# Supplementary Note: Stepwise Substitution of a Minibinder against a DUF2867 Domain-Containing Protein

The target is a DUF2867 domain-containing protein from Rhodobacterales; the sequence shown may be one domain of it.

Target sequence: MMGIEAKEVPHTALLARYVQRPGCYTDAFMCRVRGDISLARFVAAFYTTPLFRLERGVLRVLLARRSTDRQAHALGAGDADSFAVWWMEARTADQLLLCDLSGRTRSWFMVVPRDGATQLWFGSAVVPPGAGIGTPTALARSPQRSRVLALLLAPHRIYSRALLASAARRINAPG

Starting binder, the first reference: GFADLLDFFRRFRAENREAFDFGNRDGYDNYERFREYFRRFLREFRRFAPRNSDPRAELFYYFAPFFFLYRLEFR

Predicted structure:
């Protein structure tokens, strides 16, 4: 199976703006695939894997948010600034940073060409209440909310690895 | 079975459309709307689950709050 490595967020990452911010959680994962893989191809693959299509189905059922593969490709290509429940916070030629509809979370993608291969990076941030974009309301921090976040951390990291691995497999698939 | 569960979600969404209209990019307003939608979901799903003998519906009763919390906190 592909080697998915947990990494520190690089200082050049768009996600780095949330690293060491008081109360923010961040993580990053990396794997390598052969060839020169564009950001557009990585993002499109990530959001169209069978695993992510399962998450898209959950969004359809729970939140009435429909999404299509065409919309995923449009997001990846930079032709759209939103997809499902995510909207673009920032983008460069090799990175994409998305914010979810609640304003609490970020999804981050980066591609780095290296020696005939490409590093695929996927990471997340969780932003504390009242620290989000344009947030005038401070939500009271509670001990129960902190315990909930701790409980969810391991499942989240397992899922993040699975998402990245699925994207890498989809990129490597013939066709 | 799952058909009953899907019918529950469909009706719940229709009846609570105003609480989860996430069409704008104002993240903190959407967060409060999602929290309200979550509270309503827990209330209504608790009533639904006890009247359903399907074992899969019982499992969702115990895990649905976890799925919503994960979506709210990490996704």
């Amino acid at each position: 199976m592909m080697g998915i490595e947990a990494k520190e967020v690089p200082h050049t990452a768009l996600l780095a703006r949330y690293v060491q911010r008081p109360g923010c959680y961040t993580d990053a994962f990396m794997c390598r695939v052969r060839g020169d893989i564009s950001l557009a191809r990585f993002v499109a693959a990530f959001y169209t894997t069978p695993l992510f299509r399962l998450e898209r189905g959950v969004l359809r059922v729970l939140l009435a948010r429909r999404s299509t593969d065409r919309q995923a490709h449009a997001l990846g290509a930079g032709d759209a600034d939103s997809f499902a429940v995510w909207w673009m916070e920032a983008r460069t030629a090799d990175q994409l940073l998305l914010c979810d509809l609640s304003g609490r979370t970020r999804s981050w993608f980066m591609v780095v060409p290296r020696d005939g291969a490409t590093q695929l990076w996927f990471g997340s941030a969780v932003v504390p209440p009242g620290a989000g974009i344009g947030t005038p309301t401070a939500l009271a921090r509670s001990p129960q909310r902190s315990r909930v976040l701790a409980l969810l951390l391991a499942p989240h990291r397992i899922y993040s690895r699975a998402l990245l691995a699925s994207a890498a497999r989809r990129i490597n698939a013939p066709g | 079975g799952f058909a009953d569960l899907l019918d529950f979600f469909r009706r719940f969404r229709a009846e609570n459309r105003e609480a989860f209209d996430f069409g704008n990019r104002d993240g903190y307003d959407n967060y409060e709307r999602f929290r309200e939608y979550f509270r309503r979901f827990l209330r209504e799903f608790r009533r639904f689950a006890p009247r359903n003998s399907d074992p899969r519906a019982e499992l969702f009763y115990y895990f649905a709050p976890f799925f919503f919390l994960y979506r709210l906190e990490f996704r």

Structures and effects alike are computed, the effects being judged from the modelled interface, and nothing here is measured by experiment.

## Helical positions facing the target

Step 1 combines F41→L in binder helix 2 with E73→Y in helix 3. Carrying both, the binder is predicted to bind worse than the reference, which stays unchanged. In the reference, F41 has no steady target contact, while E73 forms salt bridges with the target's R104 and R145 and lies against its L152. Neither new side chain is placed reliably by the model, so the contacts cannot say which substitution is responsible.

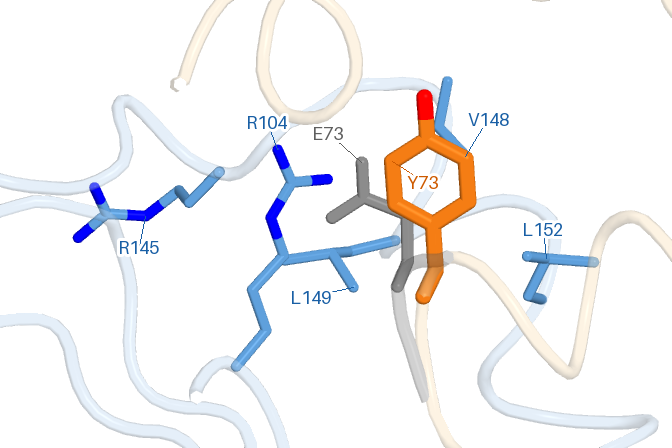
Close-up of E73→Y, with the old side chain in gray, the new one in orange and target residues R104, R145, V148, L149 and L152 in blue. These views use one predicted model apiece and draw its polar contacts as dashes; the text counts only contacts that most of the models share.

Step 2 brings together R13→Y in helix 1, E32→N in helix 2 and R71→L in helix 3. The predicted classification of this triple mutant is affinity-reducing, and the reference is kept. R13 hydrogen-bonds to the backbone of the target's V61 and contacts V61 and A64; R71 forms a salt bridge with the target's D100; E32 has no steady contact. The new side chains have no dependable placement. A plausible reason for the loss is that neither tyrosine nor leucine carries the positive charge of arginine, but the three changes are not separated.

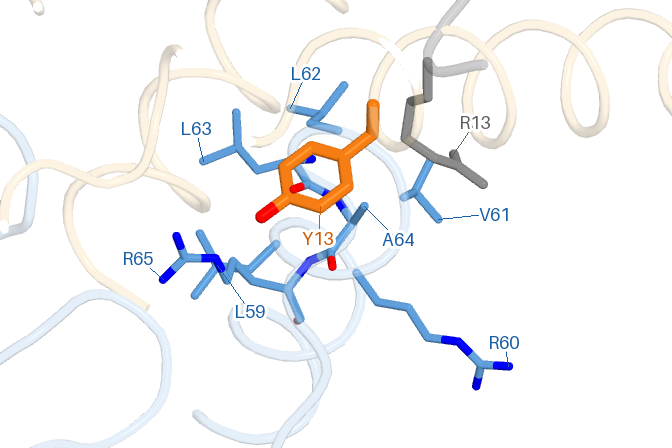
Close-up of R13→Y, the variant laid onto the earlier design's pose, with target residues L59, R60, V61, L62, L63, A64 and R65.

## The C-terminal end and the loop after helix 1

Step 3 introduces F20→L in helix 1, F67→W in helix 3 and R75→F in the C-terminal tail. With all three in place, the complex with the target is predicted to be tighter, and this design becomes the reference. L20 keeps the contact with the target's L63 but gives up A64. W67, where phenylalanine had no steady contact, now hydrogen-bonds to the target's E55 and rests on V58, L59, L62 and L63. R75 gives up a salt bridge with E55, and F75 instead covers L59, L63, V85, D100, L101 and S102. The binder's R71 switches its salt bridge from D100 to E55, so that acid remains paired. The gain probably reflects the larger apolar contact made by the two new aromatic residues, though no single substitution can claim it.

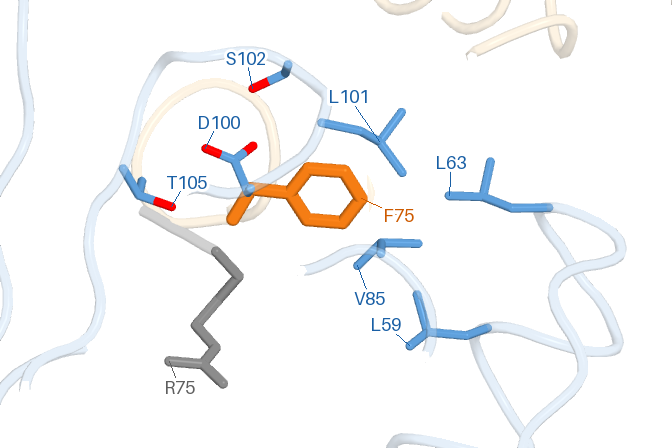
Close-up of R75→F, with target residues L59, L63, V85, D100, L101, S102 and T105.

Step 4 joins F22→Y and R25→H, both in the loop after helix 1, with R71→L in helix 3. Predicted affinity for the target: worsened. The reference stands. Y22 keeps the contact with the target's L101, but H25 loses the one R25 makes with W87. L71 only grazes V58, L59 and L62, and the salt bridge with E55 is gone. Leucine cannot pair with an acid, which may account for part of the loss; the set does not isolate it.

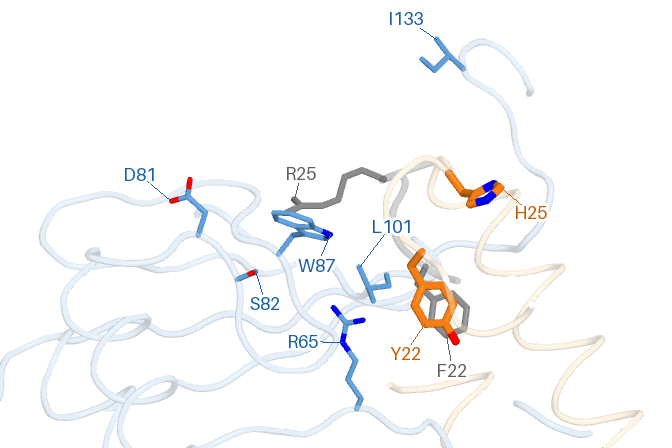
Close-up of F22→Y and R25→H, with target residues R65, D81, S82, W87, L101 and I133.

Step 5 is a single substitution in helix 3, L72→M. Its predicted effect on binding, judged against the reference, is neutral, so the reference is retained. L72 touches the target through its backbone, which hydrogen-bonds to R104. With methionine that bond is no longer seen, and the neighboring E73 loses its salt bridge with R145. Both side chains are apolar and of similar size, which fits the small effect.

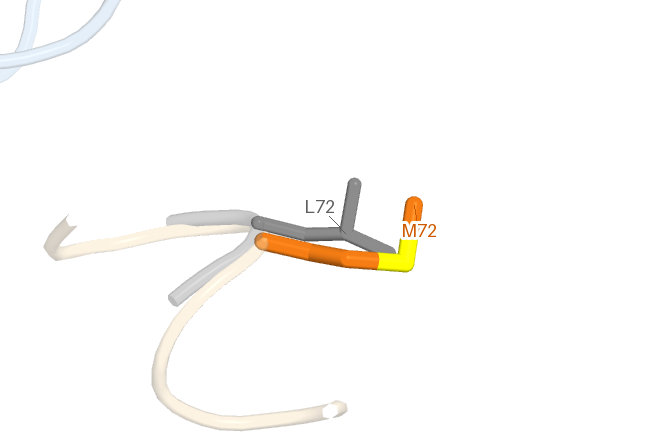
Close-up of L72→M, where no target residue is close enough to be drawn.

Step 6 pairs F12→Q in helix 1 with N24→P in the following loop. Carrying them, the binder is predicted to bind better than the reference and replaces it. Position 12 has no steady target contact before or after. N24 has none either, but P24 lies against the target's W87, while the binder's Y31 loses its contact with P129. Proline's apolar ring is a reasonable partner for tryptophan, yet the share owed to each substitution is unknown.

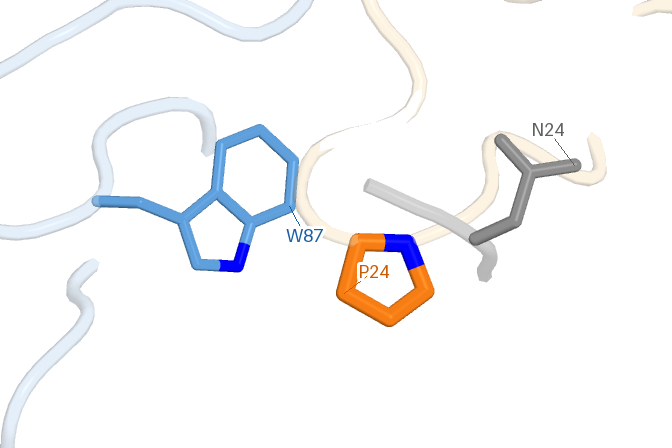
Close-up of N24→P, the old binder laid onto the new pose, with target residue W87.

## Side chains at the margin of the contact surface

Step 7 returns to helix 3 with L72→E. The mutant is classified, by prediction, as affinity-reducing, and the reference does not change. The backbone at position 72 still hydrogen-bonds to the target's R104 and now also to R145. Elsewhere, though, the binder's F63 loses V58, and W67 loses L59 and L63. The weaker apolar contact is a likely cause, and the added backbone bond does not make up for it in the model.

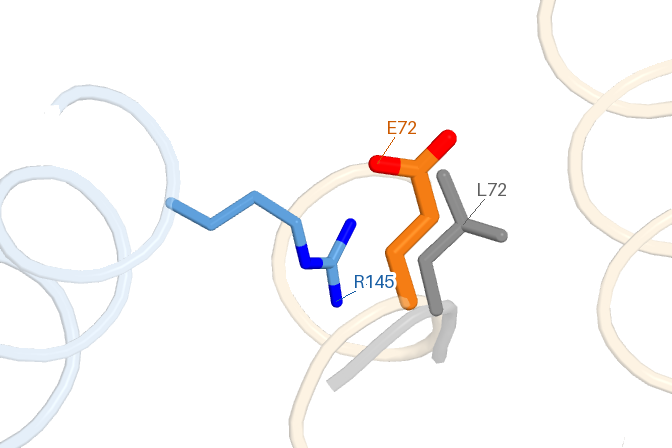
Close-up of L72→E, with target residue R145.

Step 8 tests L5→I near the start of helix 1. When isoleucine is introduced, the complex is predicted to be tighter, and the variant becomes the reference. Position 5 never touches the target steadily. Around it, the binder's R13 gains L62 and F60 gains V61, whereas F63 loses V58 and F66 loses L152. This mixed exchange does not explain the improvement.

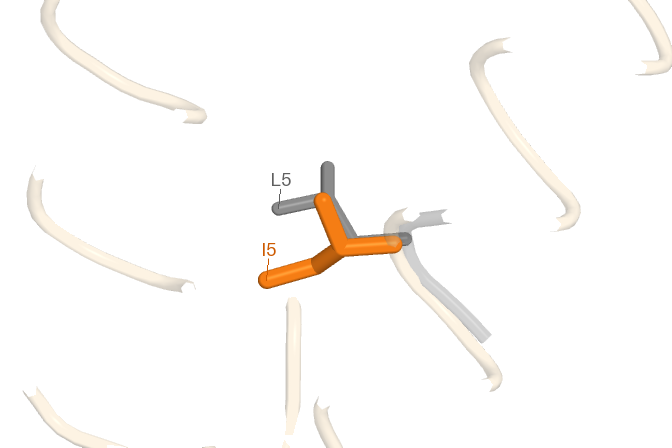
Close-up of L5→I, where no target residue is close enough to be drawn.

Step 9 takes F41→L in helix 2 by itself. Predicted affinity for the target: much worsened. The reference remains. Phenylalanine and leucine both make only marginal contact with the target's L62, so the direct contact says little. The changes lie nearby: the binder's R13 and F60 lose V61, and A64 loses L62, against one gain, F38 on L63. Leucine is smaller than phenylalanine and may support these neighbors less well.

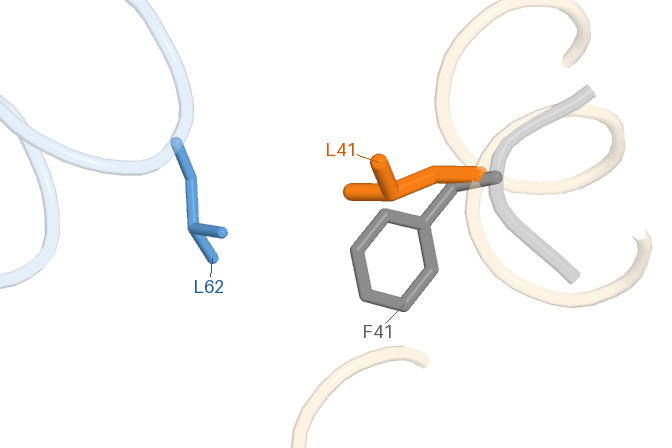
Close-up of F41→L, with target residue L62.

## The aromatic cluster and the arginine pair

Step 10 alters three aromatic residues: F22→L in the loop, F68→W in helix 3 and F74→L in the tail. Their combined effect on binding, judged against the reference, is predicted to be a large reduction, and the reference holds. F22 contacts the target's R65 and L101, F68 contacts L62, and F74 touches Y25, V126, L149, L152, L153 and H156. The variant has no trustworthy placement. Replacing F74 with a smaller, non-aromatic residue could plausibly cost much of this contact, but the three substitutions are tested only together.

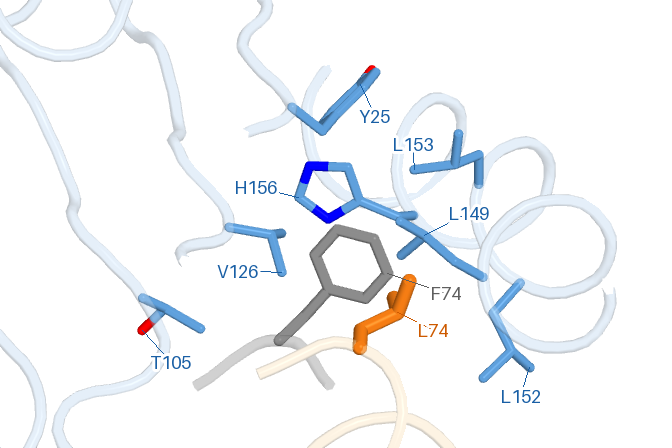
Close-up of F74→L, with target residues Y25, T105, V126, L149, L152, L153 and H156.

Step 11 combines P24→V in the loop with Y31→K in helix 2. Carrying this pair, the binder is predicted to bind far worse than the reference, which is kept. P24 sits on the target's W87; Y31 contacts S102 and R104 and hydrogen-bonds to R145. The new side chains are not placed with confidence. Lysine would bring positive charge toward two arginines, a likely penalty, though the valine may contribute too.

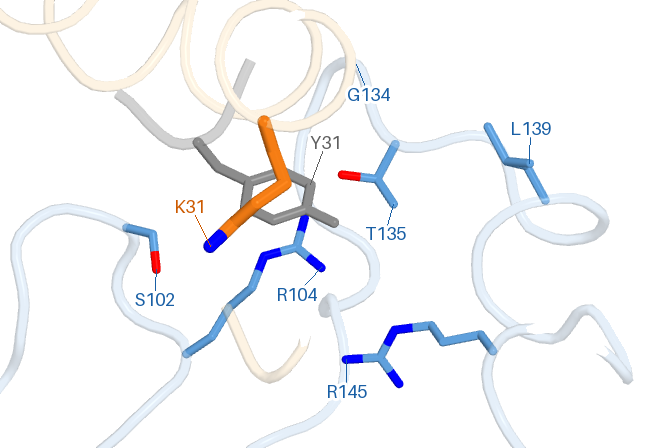
Close-up of Y31→K, with target residues S102, R104, G134, T135, L139 and R145.

Step 12 makes E73→Y in helix 3 alone, with F41 left in place. The mutant is predicted to be affinity-enhancing and becomes the reference. E73 has a salt bridge with the target's R104 and contacts V148 and L152. Y73 gives up the charge pair and spreads over V148, L149 and L152, while the binder's R13 loses L62. An aromatic ring seems to suit this apolar patch better than a carboxylate. The same substitution is part of the weaker pair in step 1, where F41→L accompanies it; since F41→L is also harmful alone, it is the likelier culprit there, although the backgrounds differ.

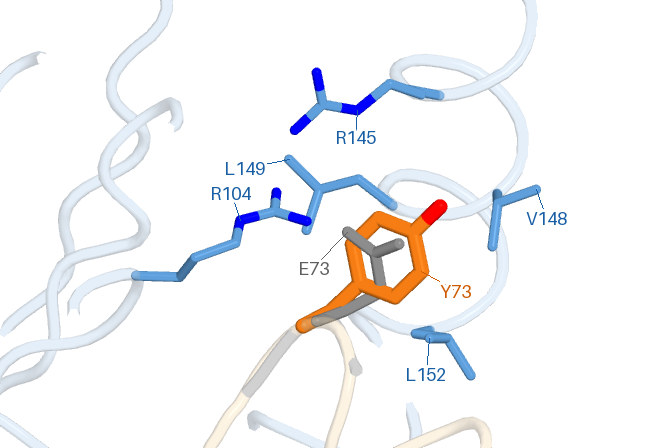
Close-up of E73→Y, with target residues R104, R145, V148, L149 and L152.

## Around the target's R60–L62 backbone

Step 13 groups R13→Q in helix 1, F41→L in helix 2 and R56→L in helix 3. When they are introduced together, the complex is predicted to be much weaker, and the reference stays. Q13 hydrogen-bonds to the backbone of the target's R60 and V61, one residue more than R13 reaches, and still contacts A64. Position 56 has no steady contact either way. The binder's W67, however, loses its hydrogen bond to E55 and its contact with L59, and A64 loses L62. These losses may outweigh small gains by Y37 on L62 and F66 on P155.

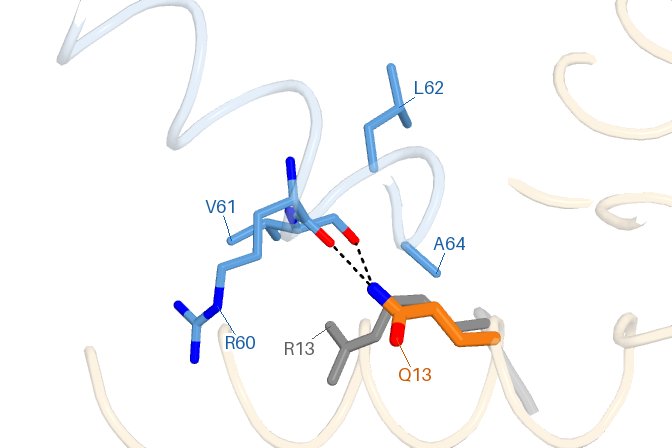
Close-up of R13→Q, with target residues R60, V61, L62 and A64.

Step 14 keeps only R13→Q. Predicted affinity for the target: worsened. The reference is unchanged. Glutamine again bonds to the backbone of R60 and V61 and touches A64, so the listed contacts do not explain the drop. Loss of arginine's charge or length is a possible reason.

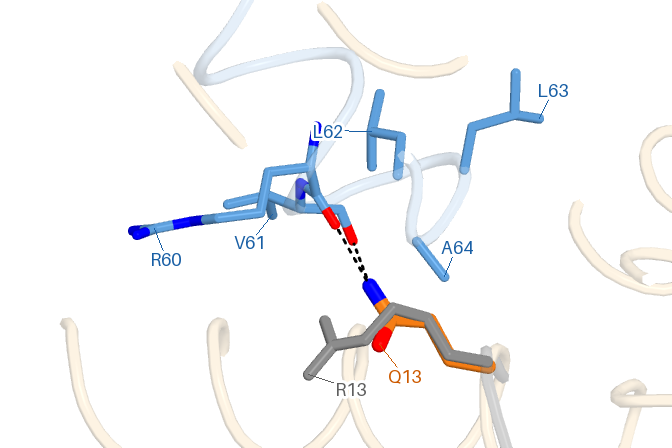
Close-up of R13→Q, with target residues R60, V61, L62, L63 and A64.

Step 15 substitutes Y37→F in helix 2. The effect on binding, judged against the reference, is predicted to be a large reduction, and the reference is retained. Y37 hydrogen-bonds to the backbone of the target's L62 and rests on L63. F37 keeps only L63, and the binder's A64 loses L62. Since the two residues differ only by a hydroxyl, the missing hydrogen bond is the likely cause.

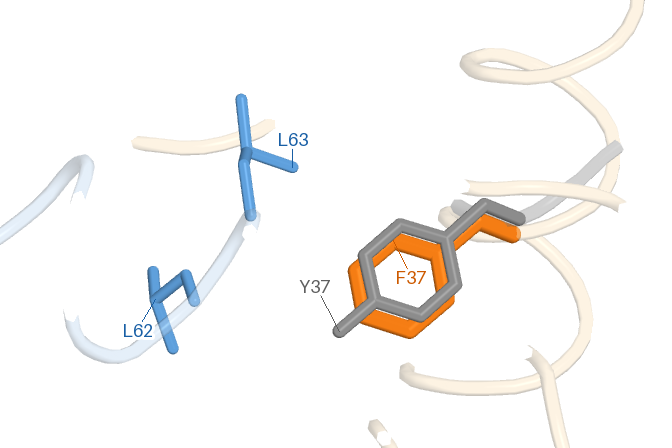
Close-up of Y37→F, with target residues L62 and L63.

## The complete binder

The best design overall is the one reached at step 12. It carries L5→I, F12→Q, F20→L, N24→P, F67→W, E73→Y and R75→F, and is predicted to bind far better than the starting binder.

Best design: GFADILDFFRRQRAENREALDFGPRDGYDNYERFREYFRRFLREFRRFAPRNSDPRAELFYYFAPFWFLYRLYFF

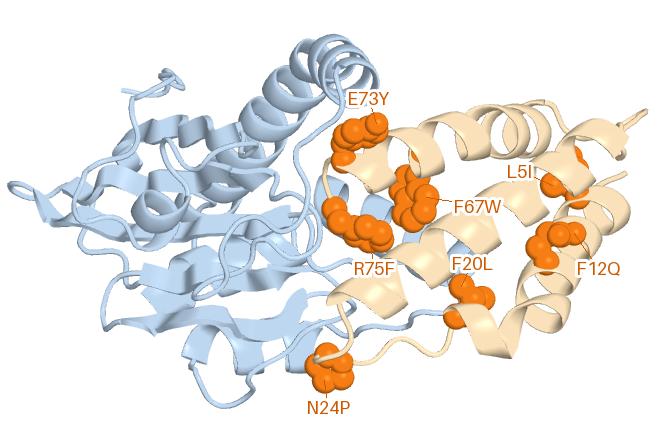
The whole final complex, with the target in pale blue, the binder in pale orange and the side chains that differ from the start as orange spheres.

## What this target wants from a binder

The predictions favor a broad apolar and aromatic surface, fastened by a few polar contacts. Toward the target's V58, L59, L62 and L63, they favor tryptophan at 67 and phenylalanine at 75, with leucine at 20, though these arrive as a set. Toward V148, L149 and L152, tyrosine at 73 is preferred to glutamate when tested alone. F74 covers the neighboring pocket from Y25 to H156 and is best left aromatic, as are F22 and F68, although the evidence for all three comes from combined substitutions.

Among polar positions, Y37 should keep its hydroxyl for the backbone of L62, and R13 should stay arginine. R71 appears useful opposite the acids D100 and E55, but its replacement is tried only alongside others. Near R104 and R145, added positive charge at 31 is best avoided, and proline at 24 looks suitable against W87; both points rest on paired changes.

Residues with little direct contact matter too. F41 should remain phenylalanine, isoleucine is favored at 5, and position 72 accepts leucine or methionine but not glutamate. A contact list alone is therefore an incomplete guide to what the predictions reward.